Designing a minibinder for a DUF4911 domain-containing protein

The target is a DUF4911 domain-containing protein, represented by this sequence: MAGVERVSVHVSRLAHCPDVFFVEFSRAGSVGNLVVPLDRSEAEALRDELGEALSGRITEAPDVS

The starting binder is: SLEERAYALLYELNDLIDDFLIATAELYSAKDEDREELREIAEDFREQAEDVLDELEDIIDEQSEDIQEDFEILLLLFAIAEAFFERVLA

Here is the predicted structure of the unmutated complex.
């Protein structure tokens, strides 16, 4: 089976670009790591969503419009 | 071999898109006086990525499913990078 191995997640930023955060998803043995650039508010939202999920509460996208 | 060339192009494409993302992040944070130069740098990486993508498109249908999947991931990455670039230019 051409298997999907565990996805590694790494977050980084350039020291001189404090408001852009790169979230990288990678798999061993694959070319093409997925990198998503987030601004600070998006990074904070991701932190909050992960916190909810880890606590056992599933957060659906809230209708805040 | 054709497979070796496909992997070389995939790695080159990934590197170029990463450079495009980095240049775009620098543009996002740039002062007005630096923006034209940084925009040109980002666009140069974008153009190089497009050239490599065109080369891959010539051979990708003949490649294994694993290589085709890697290519599809890089297409998504490039689309994300381009959307980020357009947002930064806005």

Every structure and effect on binding here is a computed prediction, presumably a reasonable guess, and none has been measured.

The first design changes asparagine 14 to arginine and serine 29 to histidine in the binder's first helix, and the modelled interaction gets stronger. Asn14 only grazed the target, whereas Arg14 hydrogen-bonds to the backbone of target Val31 and Asn33 and forms a salt bridge with Glu24. Ser29 touched only target Cys17, while the larger His29 lies along the loop from Cys17 to Val20 and hydrogen-bonds to the backbone of Asp19. Longer reach may help at either site. Both swaps are carried forward in the current lead.

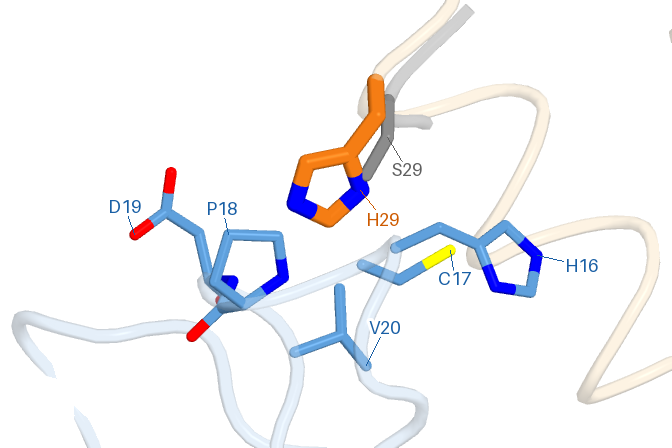
Serine 29 to histidine beside target His16 through Val20, with the old side chain gray, the new one orange and target residues blue. Dashes in these pictures mark polar contacts in a single prediction; the discussion ignores those that don't recur across predictions.

Swapping arginine 87 to tyrosine in helix 3 ranks far worse. Arg87 paired with target Asp39 and Glu42, acidic residues whose charge tyrosine cannot complement. Lost charge or an ill-fitting ring may be responsible, but the variant cannot be placed reliably on the target.

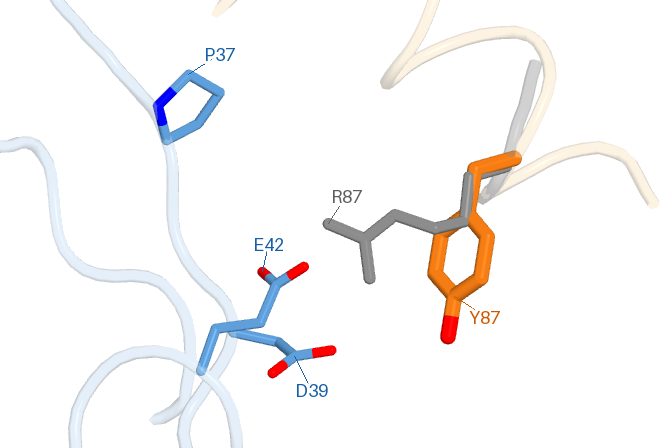
Arginine 87 to tyrosine, overlaid on the earlier pose near target Pro37, Asp39 and Glu42.

With leucine 10 to lysine in helix 1 and glutamate 69 to arginine in helix 3, the modelled interaction gets much weaker. Leu10 rested against target Val31, and Glu69 paired with target Arg27. The new arrangement is uncertain, but putting a charge at a nonpolar contact and setting two arginines face to face could each be costly.

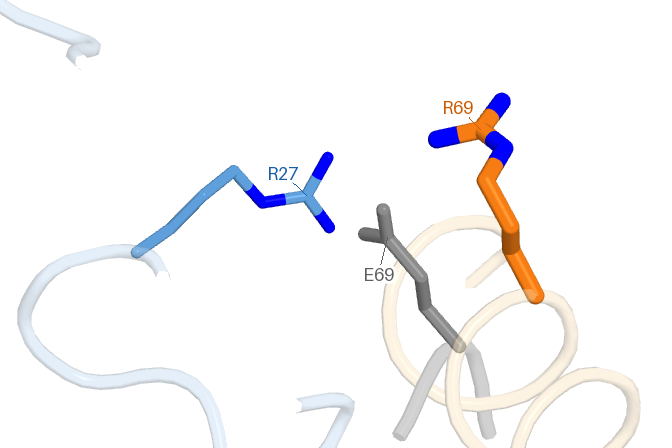
Glutamate 69 to arginine beside target Arg27.

Changing aspartate 70 to proline in helix 3 ranks far worse. Asp70 formed a salt bridge with target Arg27, hydrogen-bonded to Ser30 and touched Val31 and Gly32. No dependable complex emerges, plausibly because proline both removes those polar bonds and disrupts the helix.

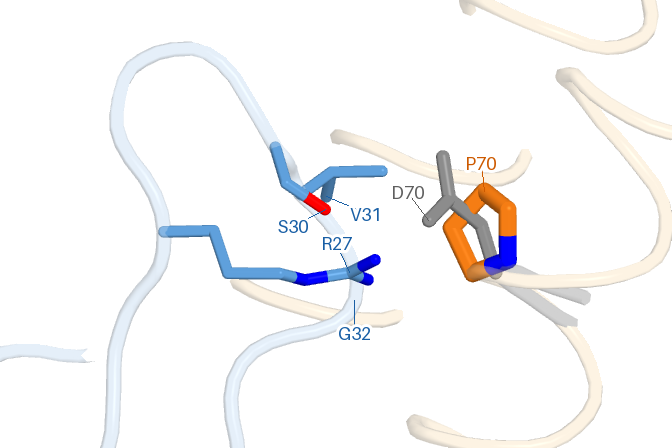
Aspartate 70 to proline, overlaid on the earlier pose near target Arg27 and Ser30 through Gly32.

Tyrosine 7 to leucine, early in helix 1, makes the modelled interaction much weaker. Neither residue holds a steady contact, so the cause is unclear. The effect may be indirect: binder Arg14 loses its hydrogen bond to target Asn33, and binder Leu21 and Ala25 lose touch with target Phe22 and Cys17, although binder Leu77 gains target Leu34.

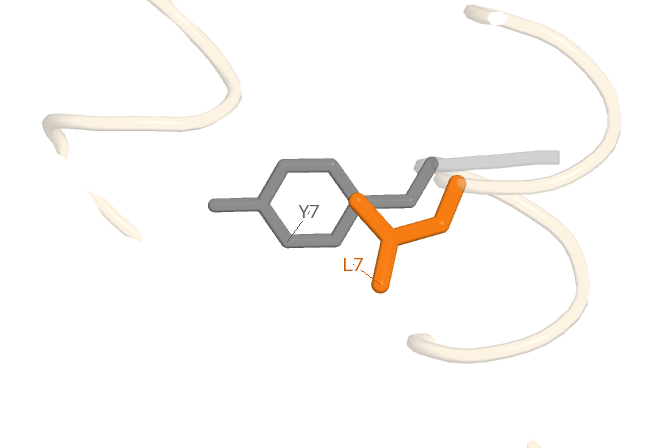
Tyrosine 7 to leucine, with no target residue near enough to draw.

The next design combines leucine 27 to alanine with tyrosine 28 to lysine in helix 1, and it ranks better. Position 27 has no steady target contact either way. Tyr28 touched target Val20 and Asp39, while Lys28 touches only Val20, though its charge may suit the acidic surroundings. Elsewhere, binder Tyr7 gains contact with target Val31 and binder Asp70 bonds to that residue's backbone, but binder Arg14 loses its salt bridge and one hydrogen bond. Neither swap can be credited alone, and both enter the current lead.

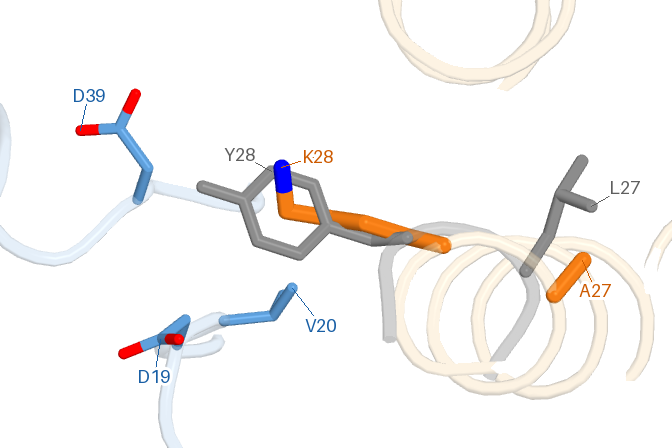
Tyrosine 28 to lysine and leucine 27 to alanine, with target Asp19, Val20 and Asp39.

Arginine 14 to methionine together with arginine 87 to histidine ranks far worse. Arg14 hydrogen-bonded to the backbone of target Val31, and Arg87 paired with target Glu42. Methionine's side chain cannot donate that bond, and histidine is shorter and mostly neutral. Either might explain why the binder finds no clear placement.

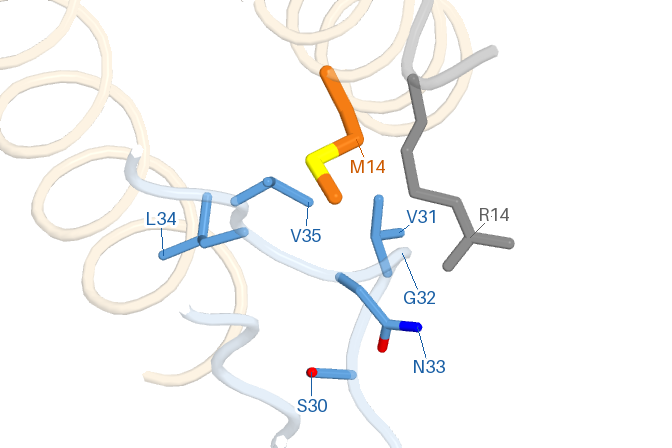
Arginine 14 to methionine beside target Ser30 through Val35.

When helix 1 takes alanine 25 to tyrosine and glutamate 26 to glutamine, the modelled interaction gets much weaker. Ala25 sat against target Cys17 and Val20, and Glu26 hydrogen-bonded to target His16. The new contacts are unreliable. Tyrosine probably crowds a small space, though losing the neighboring charge may also matter.

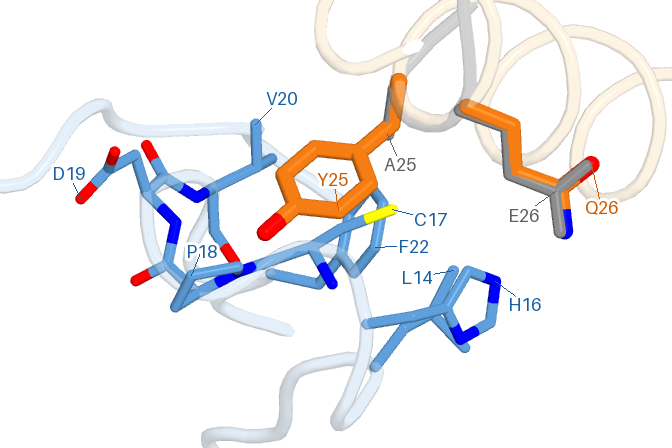
Alanine 25 to tyrosine and glutamate 26 to glutamine, overlaid on the earlier pose near target His16, Cys17, Val20 and Phe22.

A design with arginine 14 to asparagine and isoleucine 73 to glutamate ranks far worse. Arg14 reached the backbone of target Val31, and Ile73 in helix 3 lay against target Gly32 and Asn33. The variant has no trustworthy placement. Since the starting binder formed a modelled interface with Asn14, burying a charge at 73 is the likelier problem, although the swaps are not separated.

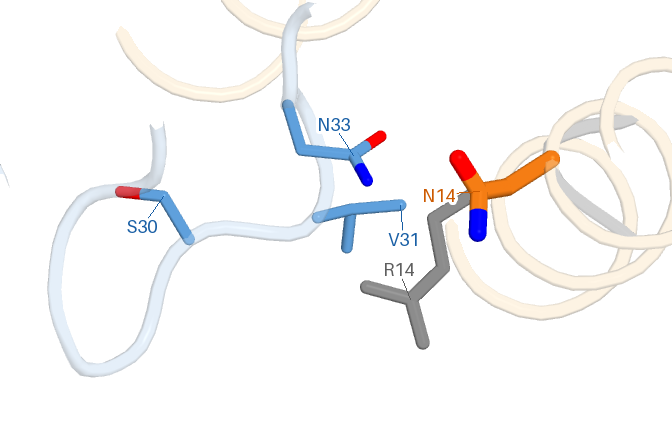
Arginine 14 to asparagine, overlaid on the earlier pose near target Ser30, Val31 and Asn33.

Swapping leucine 77 to threonine in helix 3 makes the modelled interaction stronger. Leu77 made nonpolar contact with target Leu34 and Val35. Thr77 still touches Val35 and adds hydrogen bonds to the backbone of target Asn33 and Val35. Its hydroxyl probably satisfies polar groups along this strand that leucine could only cover. This design becomes the current lead.

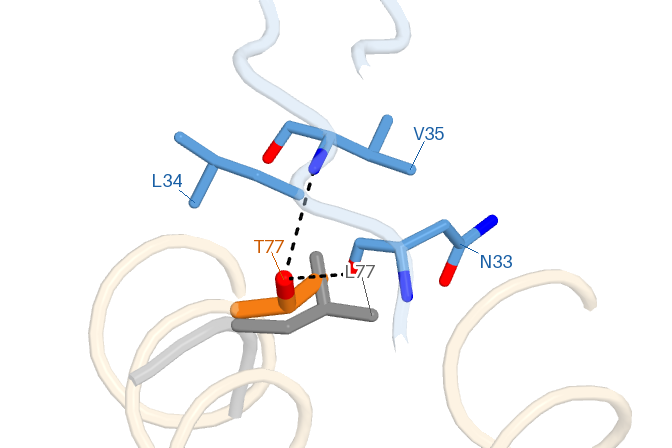
Leucine 77 to threonine beside target Asn33, Leu34 and Val35.

Isoleucine 22 to threonine in helix 1 leaves the ranking about level. Both side chains merely brush target Leu14 and Phe22, so there is presumably little to lose. The swap is not kept.

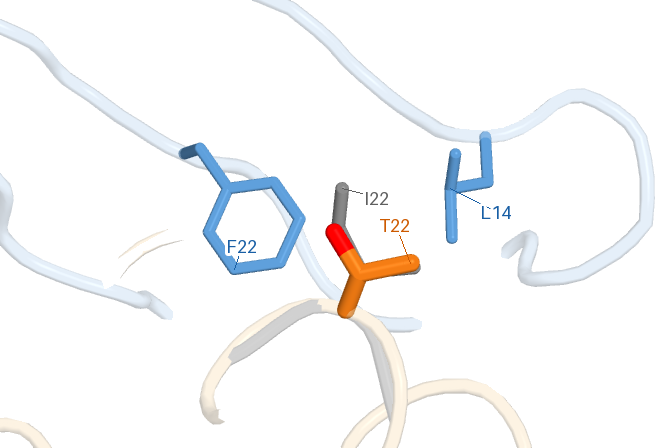
Isoleucine 22 to threonine near target Leu14 and Phe22.

Arginine 39 to valine in helix 2, with glutamate 69 to leucine, ranks about the same. Binder position 39 never steadily meets the target. Leu69 lies against target Arg27 where Glu69 formed a salt bridge, perhaps an even trade. The current lead stays.

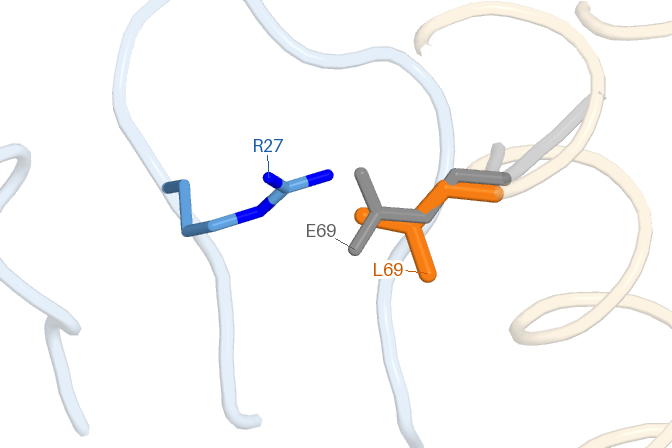
Glutamate 69 to leucine beside target Arg27.

Pairing glutamate 69 to leucine with leucine 76 to glutamine, both in helix 3, leaves the modelled interaction essentially unchanged. Leu69 again rests on target Arg27, and Gln76 retains leucine's contact with target Leu34, suggesting that this position tolerates a polar tip. Neither swap is adopted.

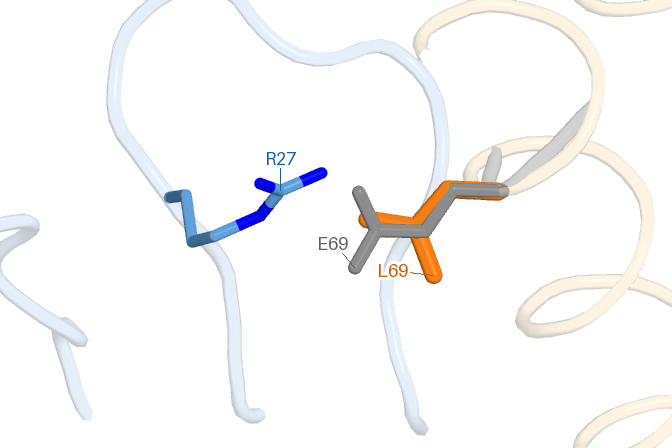
Glutamate 69 to leucine, shown with target Arg27.

Phenylalanine 84 to valine and arginine 87 to histidine, late in helix 3, together rank far worse. Phe84 spanned target Val20 and Pro37, but the smaller Val84 reaches only Pro37. His87 gives up the salt bridge to target Glu42 and finds no steady partner. Binder Lys28 and Ile80 also lose target Val20 and Val36, respectively. This end of the interface seems to loosen, through either swap or both.

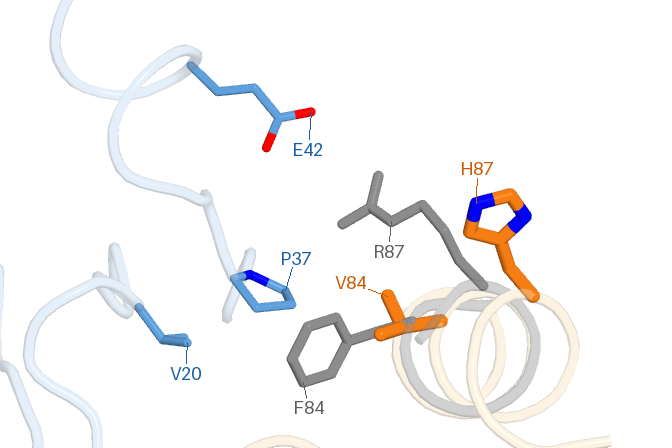
Phenylalanine 84 to valine and arginine 87 to histidine, with target Val20, Pro37 and Glu42.

Changing glutamate 69 to asparagine makes little difference to the ranking. The salt bridge to target Arg27 disappears without replacement, so it looks dispensable, perhaps because binder Asp70 also pairs with Arg27. The current lead keeps Glu69.

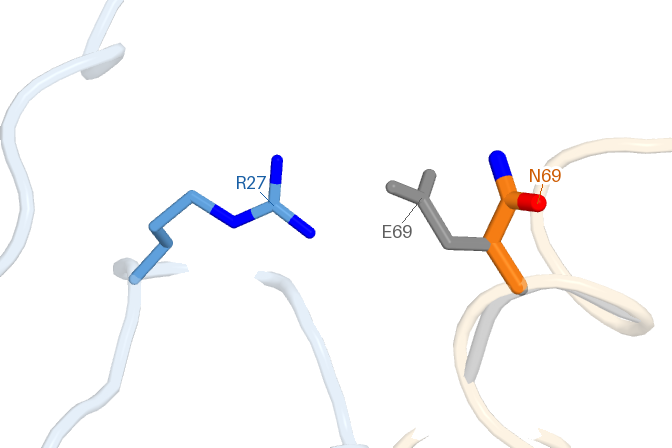
Glutamate 69 to asparagine near target Arg27.

With aspartate 58 to glutamate in helix 2 and glutamate 72 to alanine in helix 3, the modelled interaction holds about steady. Neither position has a lasting target contact before or after, and the swaps are set aside.

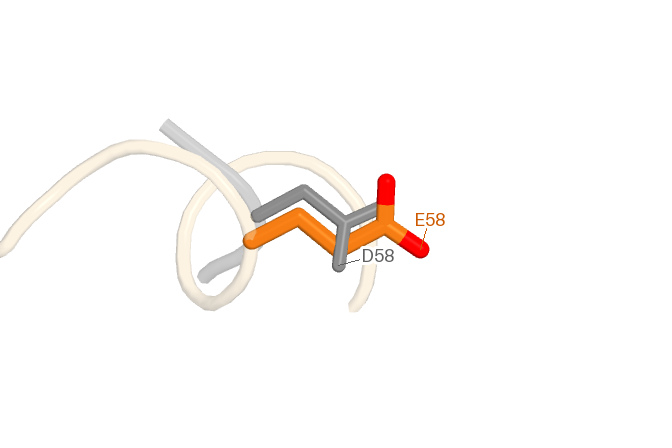
Aspartate 58 to glutamate, with no target residue near enough to draw.

Glutamate 62 to glycine in helix 2, with leucine 76 to glutamine, ranks about level and is not kept. Position 62 stays off the interface, and Gln76 only grazes target Leu34, which Leu76 lay against. Binder Glu26 gains packing against target His16, while binder Arg87 loses its salt bridge to target Glu42. That bridge alone therefore may not explain the earlier results at 87.

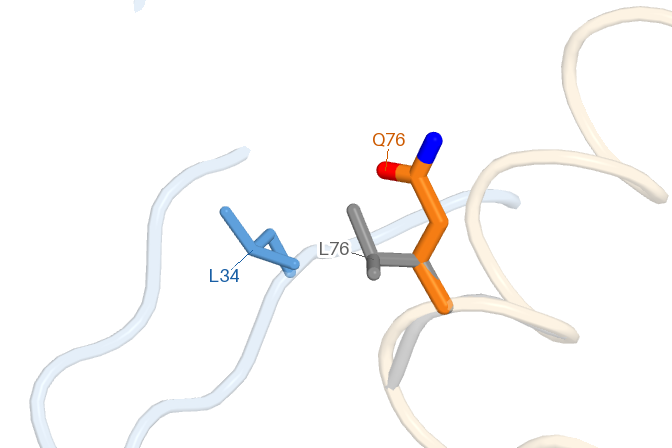
Leucine 76 to glutamine beside target Leu34.

The best design overall carries Arg14, Ala27, Lys28, His29 and Thr77, ranks far better than the start, and has a confidently predicted interface. Its sequence is: SLEERAYALLYELRDLIDDFLIATAEAKHAKDEDREELREIAEDFREQAEDVLDELEDIIDEQSEDIQEDFEILLLTFAIAEAFFERVLA

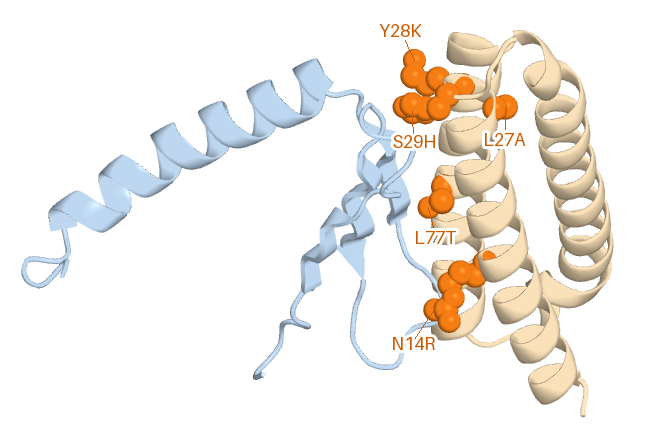
The final complex, with the target pale blue, the binder pale orange and side chains that differ from the start as orange spheres.

The predictions favor a binder whose first and third helices combine hydrogen bonds to the target's backbone with nonpolar packing. The backbone bonds come from a long arginine at 14 and an aspartate at 70 near target Val31, a histidine at 29 near target Asp19, and a small threonine at 77 near target Asn33 and Val35. For packing, binder Tyr7, Leu10 and Tyr11 gather around target Val31, while binder Leu21, Ala25, Ile80 and Phe84 cover the target's Val20, Phe22 and Val35 through Pro37. Binder Lys28 also meets Val20, and binder Asp70 and Arg87 complement the charges of target Arg27 and Glu42.

Binder positions 22, 39, 58, 62, 69, 72 and 76 each tolerate some change. The predictions disfavor leucine at 7, proline at 70 and tyrosine at 87. Less certainly, because the swaps came in pairs, they argue against charges at 10 or 73, arginine at 69, bulk at 25, a smaller side chain at 84, histidine at 87 and giving up Arg14.